# Designing a minibinder against a DUF222 domain-containing protein

The binder covers a surface of helices and loops drawn from both ends of the target chain, where exposed hydrophobic side chains lie near charged ones. The target is a DUF222 domain-containing protein from Acrocarpospora pleiomorpha, possibly just one domain of it. All structures and binding effects here are computed, not measured, and may be mistaken.

Target: MRARGPSPAEVDPHWLPEPAVGHPVLREDALAEIVANPTPAMLPKIAITAALIVAEATGLPDVRPLLADRQEEARAQFEALAAEMLQLAGMGQVEGVASLESNATALHNRGRAALAVVAALADDPLQGARLAVVRAKQVRGLDPDTRLRLQVLGECTRFISSRG

Starting binder, 84 residues with three helices: MTEEEKKKLFQELYKIAISQALILINKRAERKGLSEEEKKELKKSVKLMIAIRAYYLVRKVNSAEEIYKIFNEVAKEEYEFLKS

Co-folded model of the target and the binder:
């Protein structure tokens, strides 16, 4: 039943304890679902969410259809993409020219995001979530809110793994 | 209940939950040999997890009984982690 009152994001956030004030999880349903119930069943969702965050941030092609269909063949394709992006990024770093350095950083970031996508395709949900978060955090230049999103996903993964 | 009543109850229960968690954090720090910096990070992590998880569950309910139950469940899960 939809109430007339606003959502928590629309209500006075000052009643929240300081650690939660302004946290992106308050505005993002995908994160909220994970944080509210961090069980082993959420591990694939953690991995997918981390991968999508950085795929979007780095401008990777639409990976959502692939993540919805977890195929070994698709994993190989993203591994090859990551290897190509990181190789090209390495070549750009040799010159030290500012425009080449910007391009190299973008290629590096796309390569790291592709590796996070590969992690989200893993058969082992816990390994997948751990690796996806770690690899997503290797993307450089993420804004503070994106860093908070990845941090809480990592905390949920740790919480789940320590219980079991 | 009103939003103001809900806020007050949430904050009160949060303080109680954190007070008990700090005892367990100190025991864990001794048991695991945590540095002062590691202990500070553990405090931040526990405070954040309890705050956010309780908030998201509490926003879906509107009675004190449900809010008490949510806090007991959320805090218990963190206490079990801290004891491990």
């Amino acid at each position: 039943m939809r109430a007339r009152g606003p959502s928590p994001a629309e209500v006075d956030p000052h009643w929240l304890p300081e650690p939660a004030v302004g946290h992106p999880v308050l505005r993002e349903d995908a994160l909220a679902e994970i944080v509210a119930n961090p069980t082993p069943a959420m591990l694939p969702k953690i991995a997918i969410t981390a991968a999508l965050i950085v795929a979007e941030a780095t401008g990777l092609p639409d990976v959502r259809p692939l993540l919805a269909d977890r195929q070994e063949e698709a994993r190989a394709q993203f591994e090859a993409l990551a290897a190509e992006m990181l190789q090209l990024a390495g070549m750009g770093q040799v010159e030290g020219v500012a425009s080449l350095e910007s391009n190299a950083t973008a290629l590096h970031n796309r390569g790291r995001a592709a590796l996070a996508v590969v992690a989200a395709l893993a058969d082992d949900p816990l390994q997948g979530a751990r690796l996806a978060v770690v690899r997503a955090k290797q993307v450089r230049g993420l804004d503070p809110d994106t860093r908070l999103r990845l941090q809480v996903l990592g905390e949920c993964t740790r919480f789940i793994s320590s219980r079991g | 209940m009103t939003e103001e009543e809900k806020k007050k109850l949430f904050q009160e229960l949060y303080k109680i939950a954190i007070s008990q968690a700090l005892i367990l954090i100190n025991k864990r720090a001794e048991r695991k040999g945590l540095s002062e910096e590691e202990k500070k990070e553990l405090k931040k992590s526990v405070k954040l997890m309890i705050a956010i998880r309780a908030y998201y569950l509490v926003r879906k309910v509107n009675s004190a009984e449900e809010i008490y139950k949510i806090f007991n469940e959320v805090a218990k899960e963190e206490y079990e982690f801290l004891k491990s």

Each round mutates the baseline, the best binder so far. Mutations are always in the binder, and the partners they touch belong to the target.

## Round 1: Ser45 to Lys, Arg53 to Lys

Problem: What do two lysines in helix 2 do?

Solution: Predicted binding is weaker. Ser45 hydrogen-bonds to target Glu155, and Arg53 packs against target Val35 and Pro38. Lys45 might seem a good partner for the glutamate, but the variant has no reliable pose to show such a pairing.

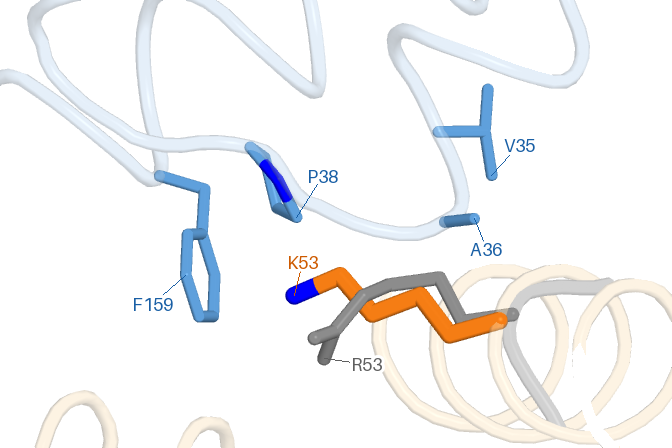
Arg53 to Lys overlaid on the baseline pose near target Val35 and Pro38, with the old side chain gray, the new orange and target residues blue. Each close-up shows one of several predicted models, with close polar atoms joined by dashes; the text goes by what most predictions agree on, which may be fewer bonds.

## Round 2: Tyr14 to Glu, Ser45 to Lys, Arg53 to Lys

Problem: What if an acid in helix 1 joins those lysines?

Solution: The modelled interaction is weaker than the baseline's, and its geometry is uncertain. Glu14 removes a ring that rests on target Pro17, though the lysines alone could account for the decline.

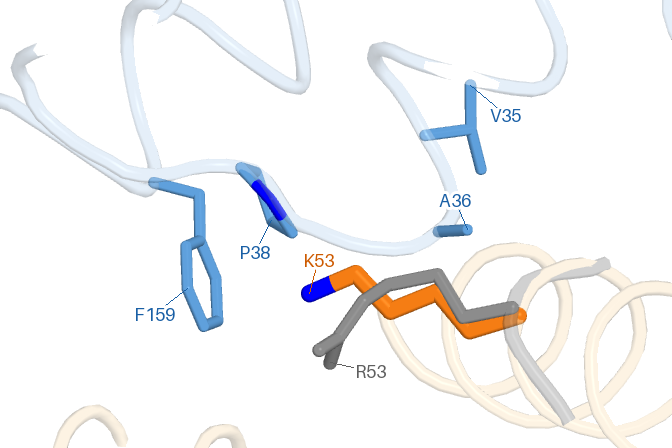
Arg53 to Lys, overlaid near target Val35, Ala36 and Pro38.

## Round 3: Tyr14 to His, Met49 to Lys

Problem: How do a smaller ring and a new positive charge fare?

Solution: Computed binding goes down. Tyr14 lies against target Pro17 and Met49 against target Glu155. Both replacements are more polar and may pack less well, but no dependable pose confirms this.

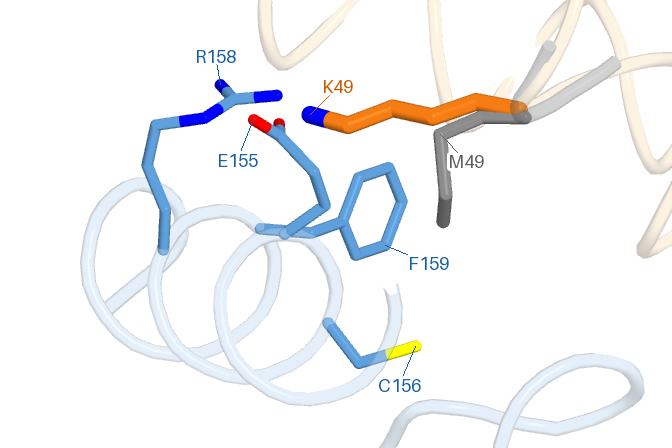
Met49 to Lys, overlaid near target Glu155 and Cys156.

## Round 4: Ile52 to Tyr

Problem: What happens with an aromatic ring midway along helix 2?

Solution: The variant is predicted to bind more weakly, with no clear placement. Ile52 nestles among target Ala20, His23, Val25 and Val35. In this baseline's arrangement, a larger ring may not fit.

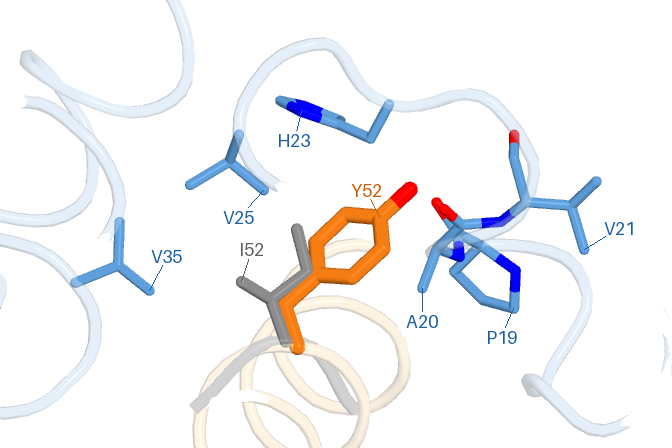
Ile52 to Tyr, overlaid among target Ala20, His23, Val25 and Val35.

## Round 5: Met49 to His, Arg53 to Leu, Phe81 to Gly

Problem: What follows from changing helices 2 and 3 together?

Solution: The set is predicted to impair binding. The original residues touch target Glu155, Val35 and Pro38, and Arg158, respectively. Glycine removes a side chain and tends to loosen helices, but with no settled pose the cause stays open.

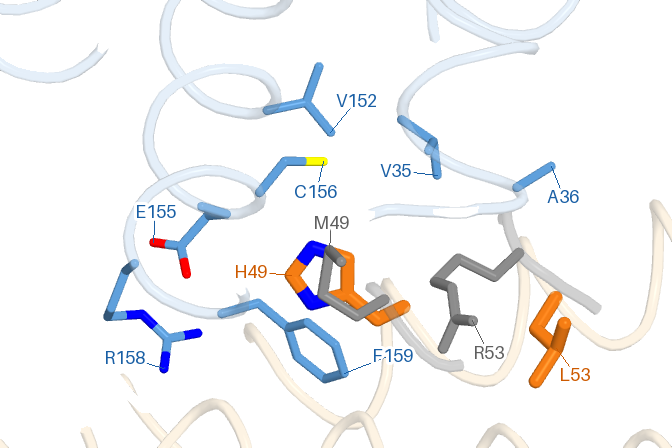
Met49 to His and Arg53 to Leu, overlaid near target Glu155 and Val35.

## Round 6: Lys47 to Tyr, Leu48 to Tyr

Problem: How do adjacent tyrosines affect binding?

Solution: The modelled interaction gets weaker. Both original residues touch target Pro19, and Leu48 also meets target His23. Two rings may crowd this spot, although their placement is unresolved.

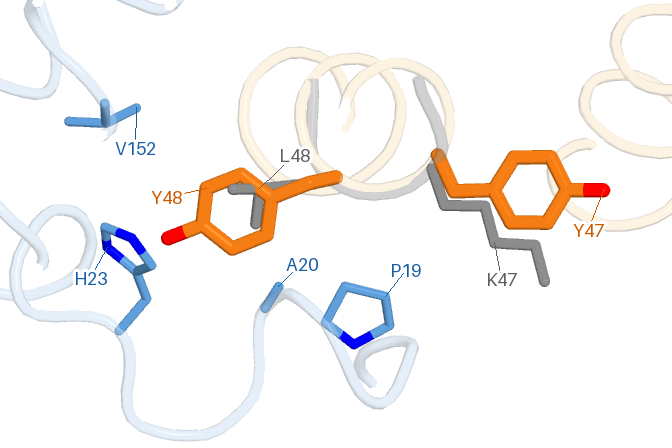
Lys47 to Tyr and Leu48 to Tyr, overlaid near target Pro19 and His23.

## Round 7: Tyr55 to Asn, Tyr56 to Ser, Glu78 to Val

Problem: What comes of two small polar residues and a valine?

Solution: Predicted binding is weaker, and the pose is uncertain. Tyr55 covers target Trp15, Leu16 and Leu26, while Tyr56 covers target Val25, Leu26, Ala32 and Ala36. Each also hydrogen-bonds to the target backbone. Losing both rings probably matters more than losing Glu78, which only grazes target Phe159.

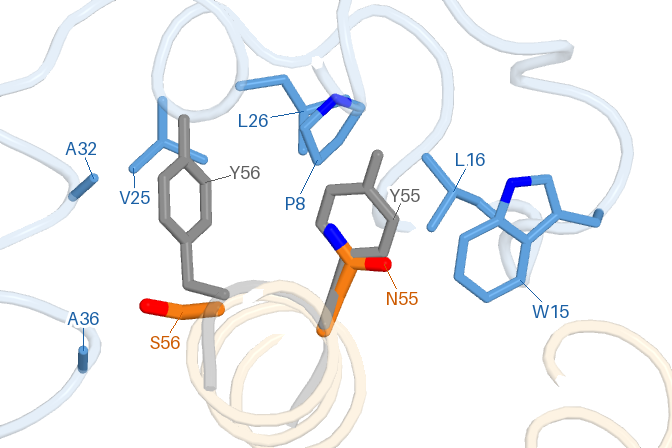
Tyr55 to Asn and Tyr56 to Ser, overlaid near target Trp15 and Leu26.

## Round 8: Tyr14 to Glu, Glu78 to Asp, Ser84 to Ile

Problem: What do two acidic substitutions and a hydrophobic chain end do?

Solution: Computed binding goes down, with no trustworthy pose. Glu78 and Ser84 have little or no target contact, so losing Tyr14's ring against target Pro17 is a plausible, unproven cause.

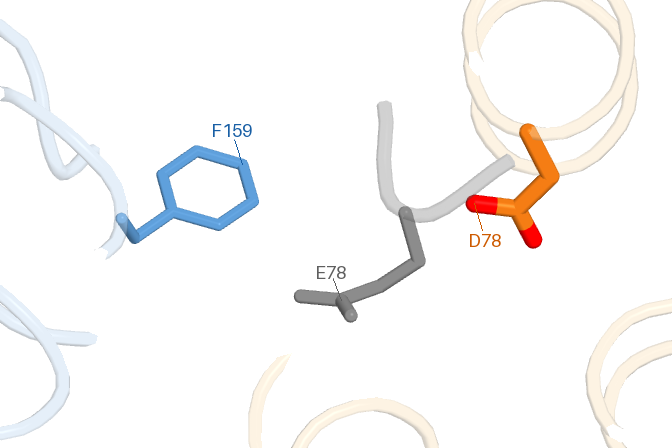
Glu78 to Asp, overlaid beside target Phe159.

## Round 9: Ser45 to Trp, Tyr56 to Ile

Problem: What if helix 2 gains one ring and loses another?

Solution: This binder is predicted to bind more weakly and has no well-defined position. Trp45 puts bulk where serine bonds to target Glu155, and Ile56 gives up a flat ring against target Val25 and Leu26. Either could be responsible.

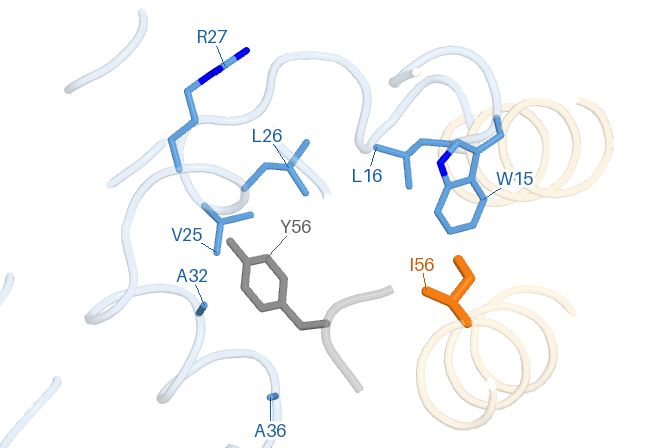
Tyr56 to Ile, overlaid near target Val25, Leu26 and Ala32.

## Round 10: Gln11 to Met, Arg53 to Tyr

Problem: How do two less polar side chains fare?

Solution: They are predicted to impair binding. Methionine cannot reproduce Gln11's hydrogen bond to the backbone of target Trp15, and tyrosine is stiffer than arginine beside target Val35 and Pro38. The new contacts cannot be reliably placed.

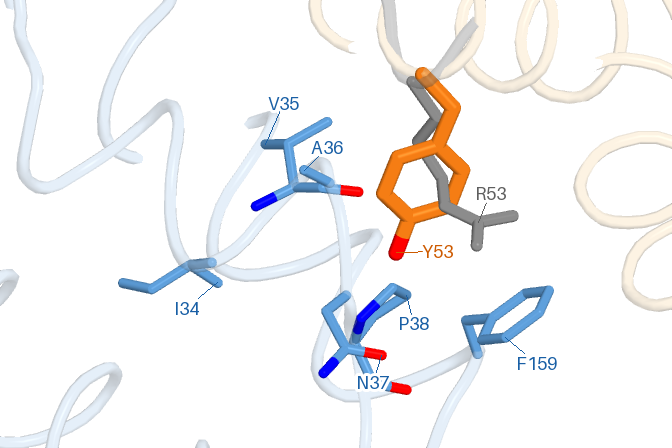
Arg53 to Tyr, overlaid near target Val35 and Pro38.

## Round 11: Tyr56 to Phe, Phe81 to Tyr

Problem: What happens when one ring loses a hydroxyl and another gains one?

Solution: Predicted binding is stronger, and both mutations enter the baseline. Phe56 loses the hydrogen bond to target Val25 but keeps the same packing partners, suggesting that the hydroxyl is dispensable. Residue 81 moves from target Arg158 to Ser162, and binder Met49 gains target Phe159. Neither mutation can be credited alone.

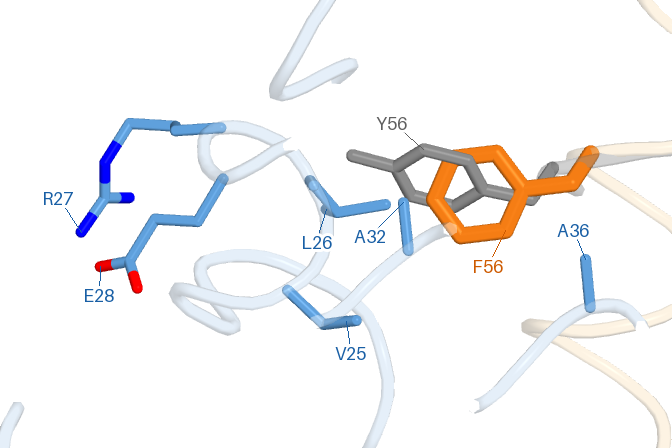
Tyr56 to Phe among target Val25, Leu26, Ala32 and Ala36.

## Round 12: Glu41 to Met, Ser45 to Ala, Val61 to Ile

Problem: What do three more hydrophobic residues do?

Solution: The modelled interaction gets stronger, and all three are carried forward. Glu41 has no lasting contact, whereas Met41 lies along target Arg147, Leu148 and Gln151. Ser45 by now only brushes target Glu155 and Arg158, while Ala45 packs against target Val152 and Glu155. Residue 61 makes no stable contact either way.

The added nonpolar packing probably helps, but the pose also shifts. Binder Glu37 gains a salt bridge to target Arg147 and binder Lys6 meets target Trp15, while some packing on target Leu16, Pro19 and Ala20 is lost.

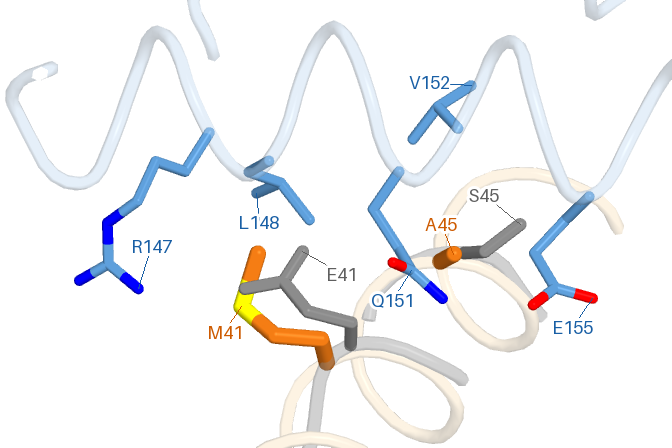
Glu41 to Met and Ser45 to Ala near target Leu148 and Val152, with the old binder overlaid on the new pose.

## Round 13: Val58 to Ile, Arg59 to Glu, Glu78 to Ser

Problem: What is the effect of a set that includes a charge reversal?

Solution: Computed binding goes down sharply, leaving no credible pose. Arg59 forms a salt bridge with target Glu10, which Glu59 would be expected to repel. That is the likeliest cause, since Val58 and Glu78 only skim target Trp15 and Phe159.

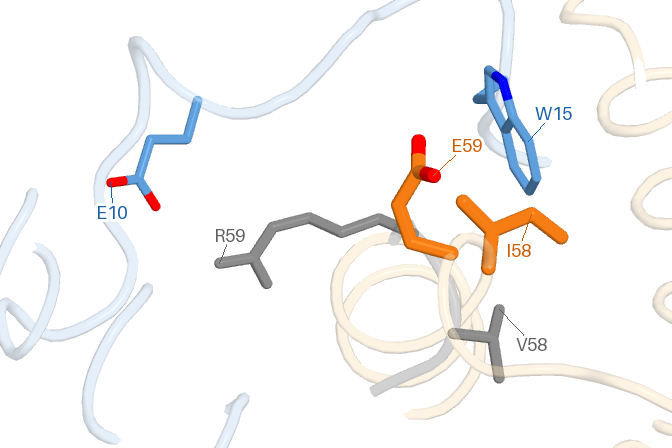
Val58 to Ile and Arg59 to Glu, overlaid near target Trp15 and Glu10.

## Round 14: Ala45 to Leu

Problem: How does a larger aliphatic residue fare here?

Solution: Predicted binding is far weaker, with no reliable pose. Ala45 sits against target Val152 and Glu155, apparently with little room to spare. Crowding would also fit the lysine and tryptophan variants at this position.

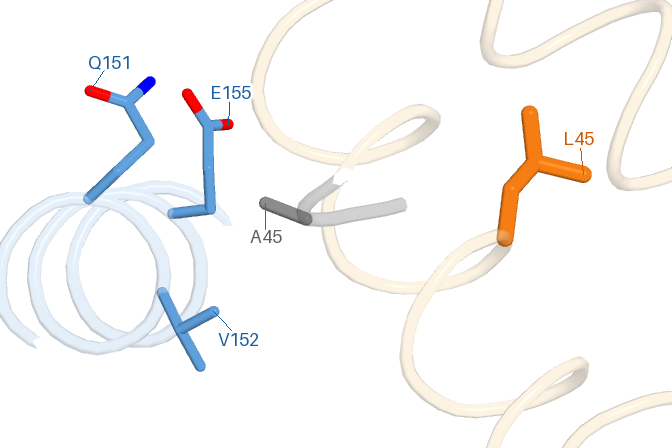
Ala45 to Leu, overlaid near target Gln151, Val152 and Glu155.

## Round 15: Leu48 to Ile

Problem: Does moving a side chain's branch point matter?

Solution: The variant is predicted to bind more tightly and becomes the baseline. Residue 48 keeps target Leu148 and trades target Ala20 and His23 for Val21 and Val25, which may suit an aliphatic group better. Binder Arg28 also moves away from the like charge of target Arg158, though binder Phe10 loses target Pro17.

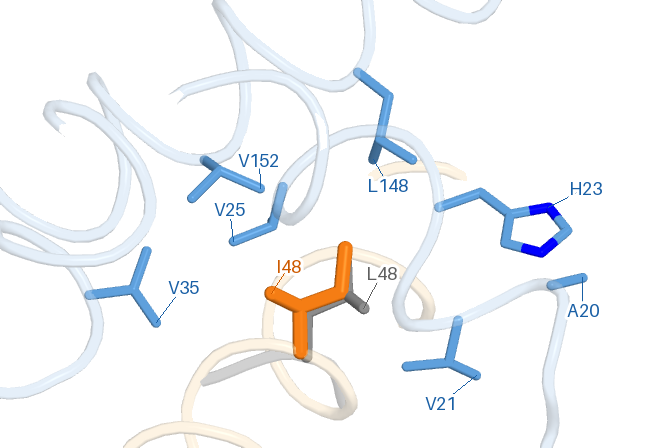
Leu48 to Ile among target Val21, Val25 and Leu148.

## Round 16: Ile52 to Tyr, Phe56 to Tyr, Tyr68 to Glu

Problem: What do two tyrosines in helix 2 and an acid in helix 3 do?

Solution: The modelled interaction gets weaker. Ile52 now touches target Leu16, Val35 and Ala36. Tyr52 reaches more widely and hydrogen-bonds to the backbone of target Pro6, while residue 56 trades target Val11 for Gly5. However, binder Tyr55 loses a hydrogen bond to the backbone of target Glu10, and binder Lys47 loses its salt bridge to target Glu18. Residue 68 stays off the interface but could affect the fold. The contacts single out no cause.

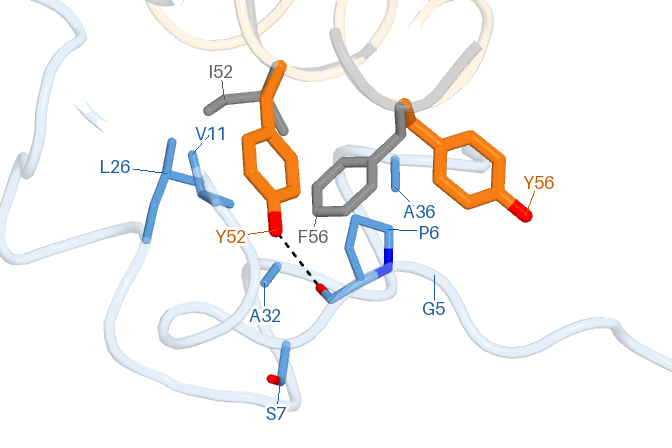
Ile52 to Tyr and Phe56 to Tyr near target Pro6, Val11 and Ala36.

## Round 17: Ile52 to Tyr, Glu78 to Ser

Problem: What if that tyrosine comes with a serine in helix 3?

Solution: Computed binding goes up, and both mutations are kept. Tyr52 retains target Leu16 and Val35, loses Ala36 and adds Val11, Leu26 and Ala32. Ser78 gives up a faint contact with target Phe159. Binder Arg28 gains a salt bridge to target Glu155, though it nears target Arg158 again and the Lys47 bridge is lost. Given rounds 4 and 16, tyrosine's value seems to depend on the pose and accompanying mutations.

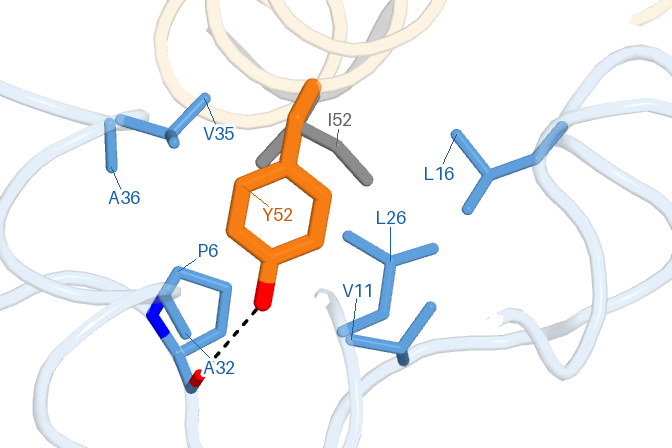
Ile52 to Tyr among target Val11, Leu16, Leu26, Ala32 and Val35.

## Round 18: Lys6 to Asp, Met49 to Arg

Problem: How do a new acid and a new base fare?

Solution: Together they are predicted to impair binding severely, and no convincing pose remains. Aspartate lacks the long chain that Lys6 lays on target Trp15. Arginine puts charge where Met49 packs against target Glu155 and Cys156. Either change may be costly.

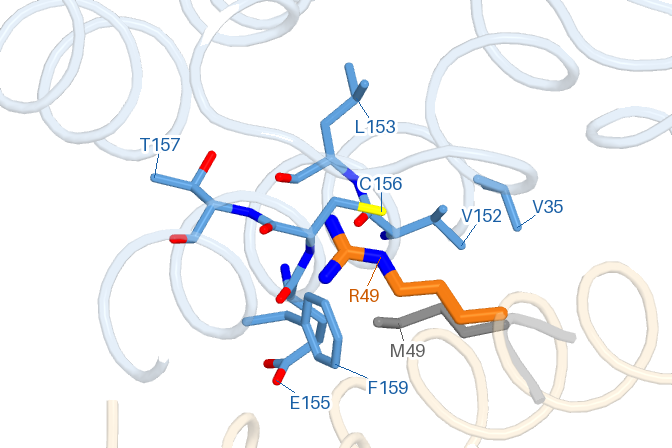
Met49 to Arg, overlaid near target Glu155, Cys156 and Phe159.

## The resulting design

The best design comes from round 17 and is predicted to bind far more tightly than the start, with a confidently modelled interface. It carries Met41, Ala45, Ile48, Tyr52, Phe56, Ile61, Ser78 and Tyr81.

Final binder: MTEEEKKKLFQELYKIAISQALILINKRAERKGLSEEEKKMLKKAVKIMIAYRAYFLVRKINSAEEIYKIFNEVAKESYEYLKS

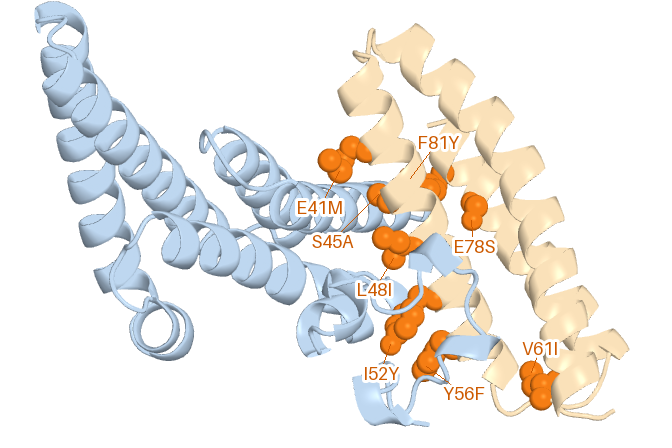
The whole final complex, with the target pale blue, the binder pale orange and side chains that differ from the start as orange spheres.

## What this target wants

The predictions favor a largely hydrophobic helix 2. Aromatic residues at binder positions 52, 55 and 56 cover the patch around target Pro6, Val11, Leu16, Leu26 and Ala36, though Tyr52 depends on context. Binder Met41, Ile48 and Met49 suit the target helix bearing Leu148 and Cys156, and position 45 should stay small.

Around this core, the models favor rings at binder positions 10 and 14 against target Pro17, a long Lys6 against target Trp15, and Tyr81 beside target Arg158 and Phe159. Binder Arg28, Glu37 and Glu77 form salt bridges with target Glu155, Arg147 and Arg163, respectively.

The predictions argue most directly against bulk at binder position 45. With less certainty, since these mutations come in groups, they disfavor polar or basic residues at 49, an acid at 59, replacing Arg53, and losing the large rings at 14, 55 or 56.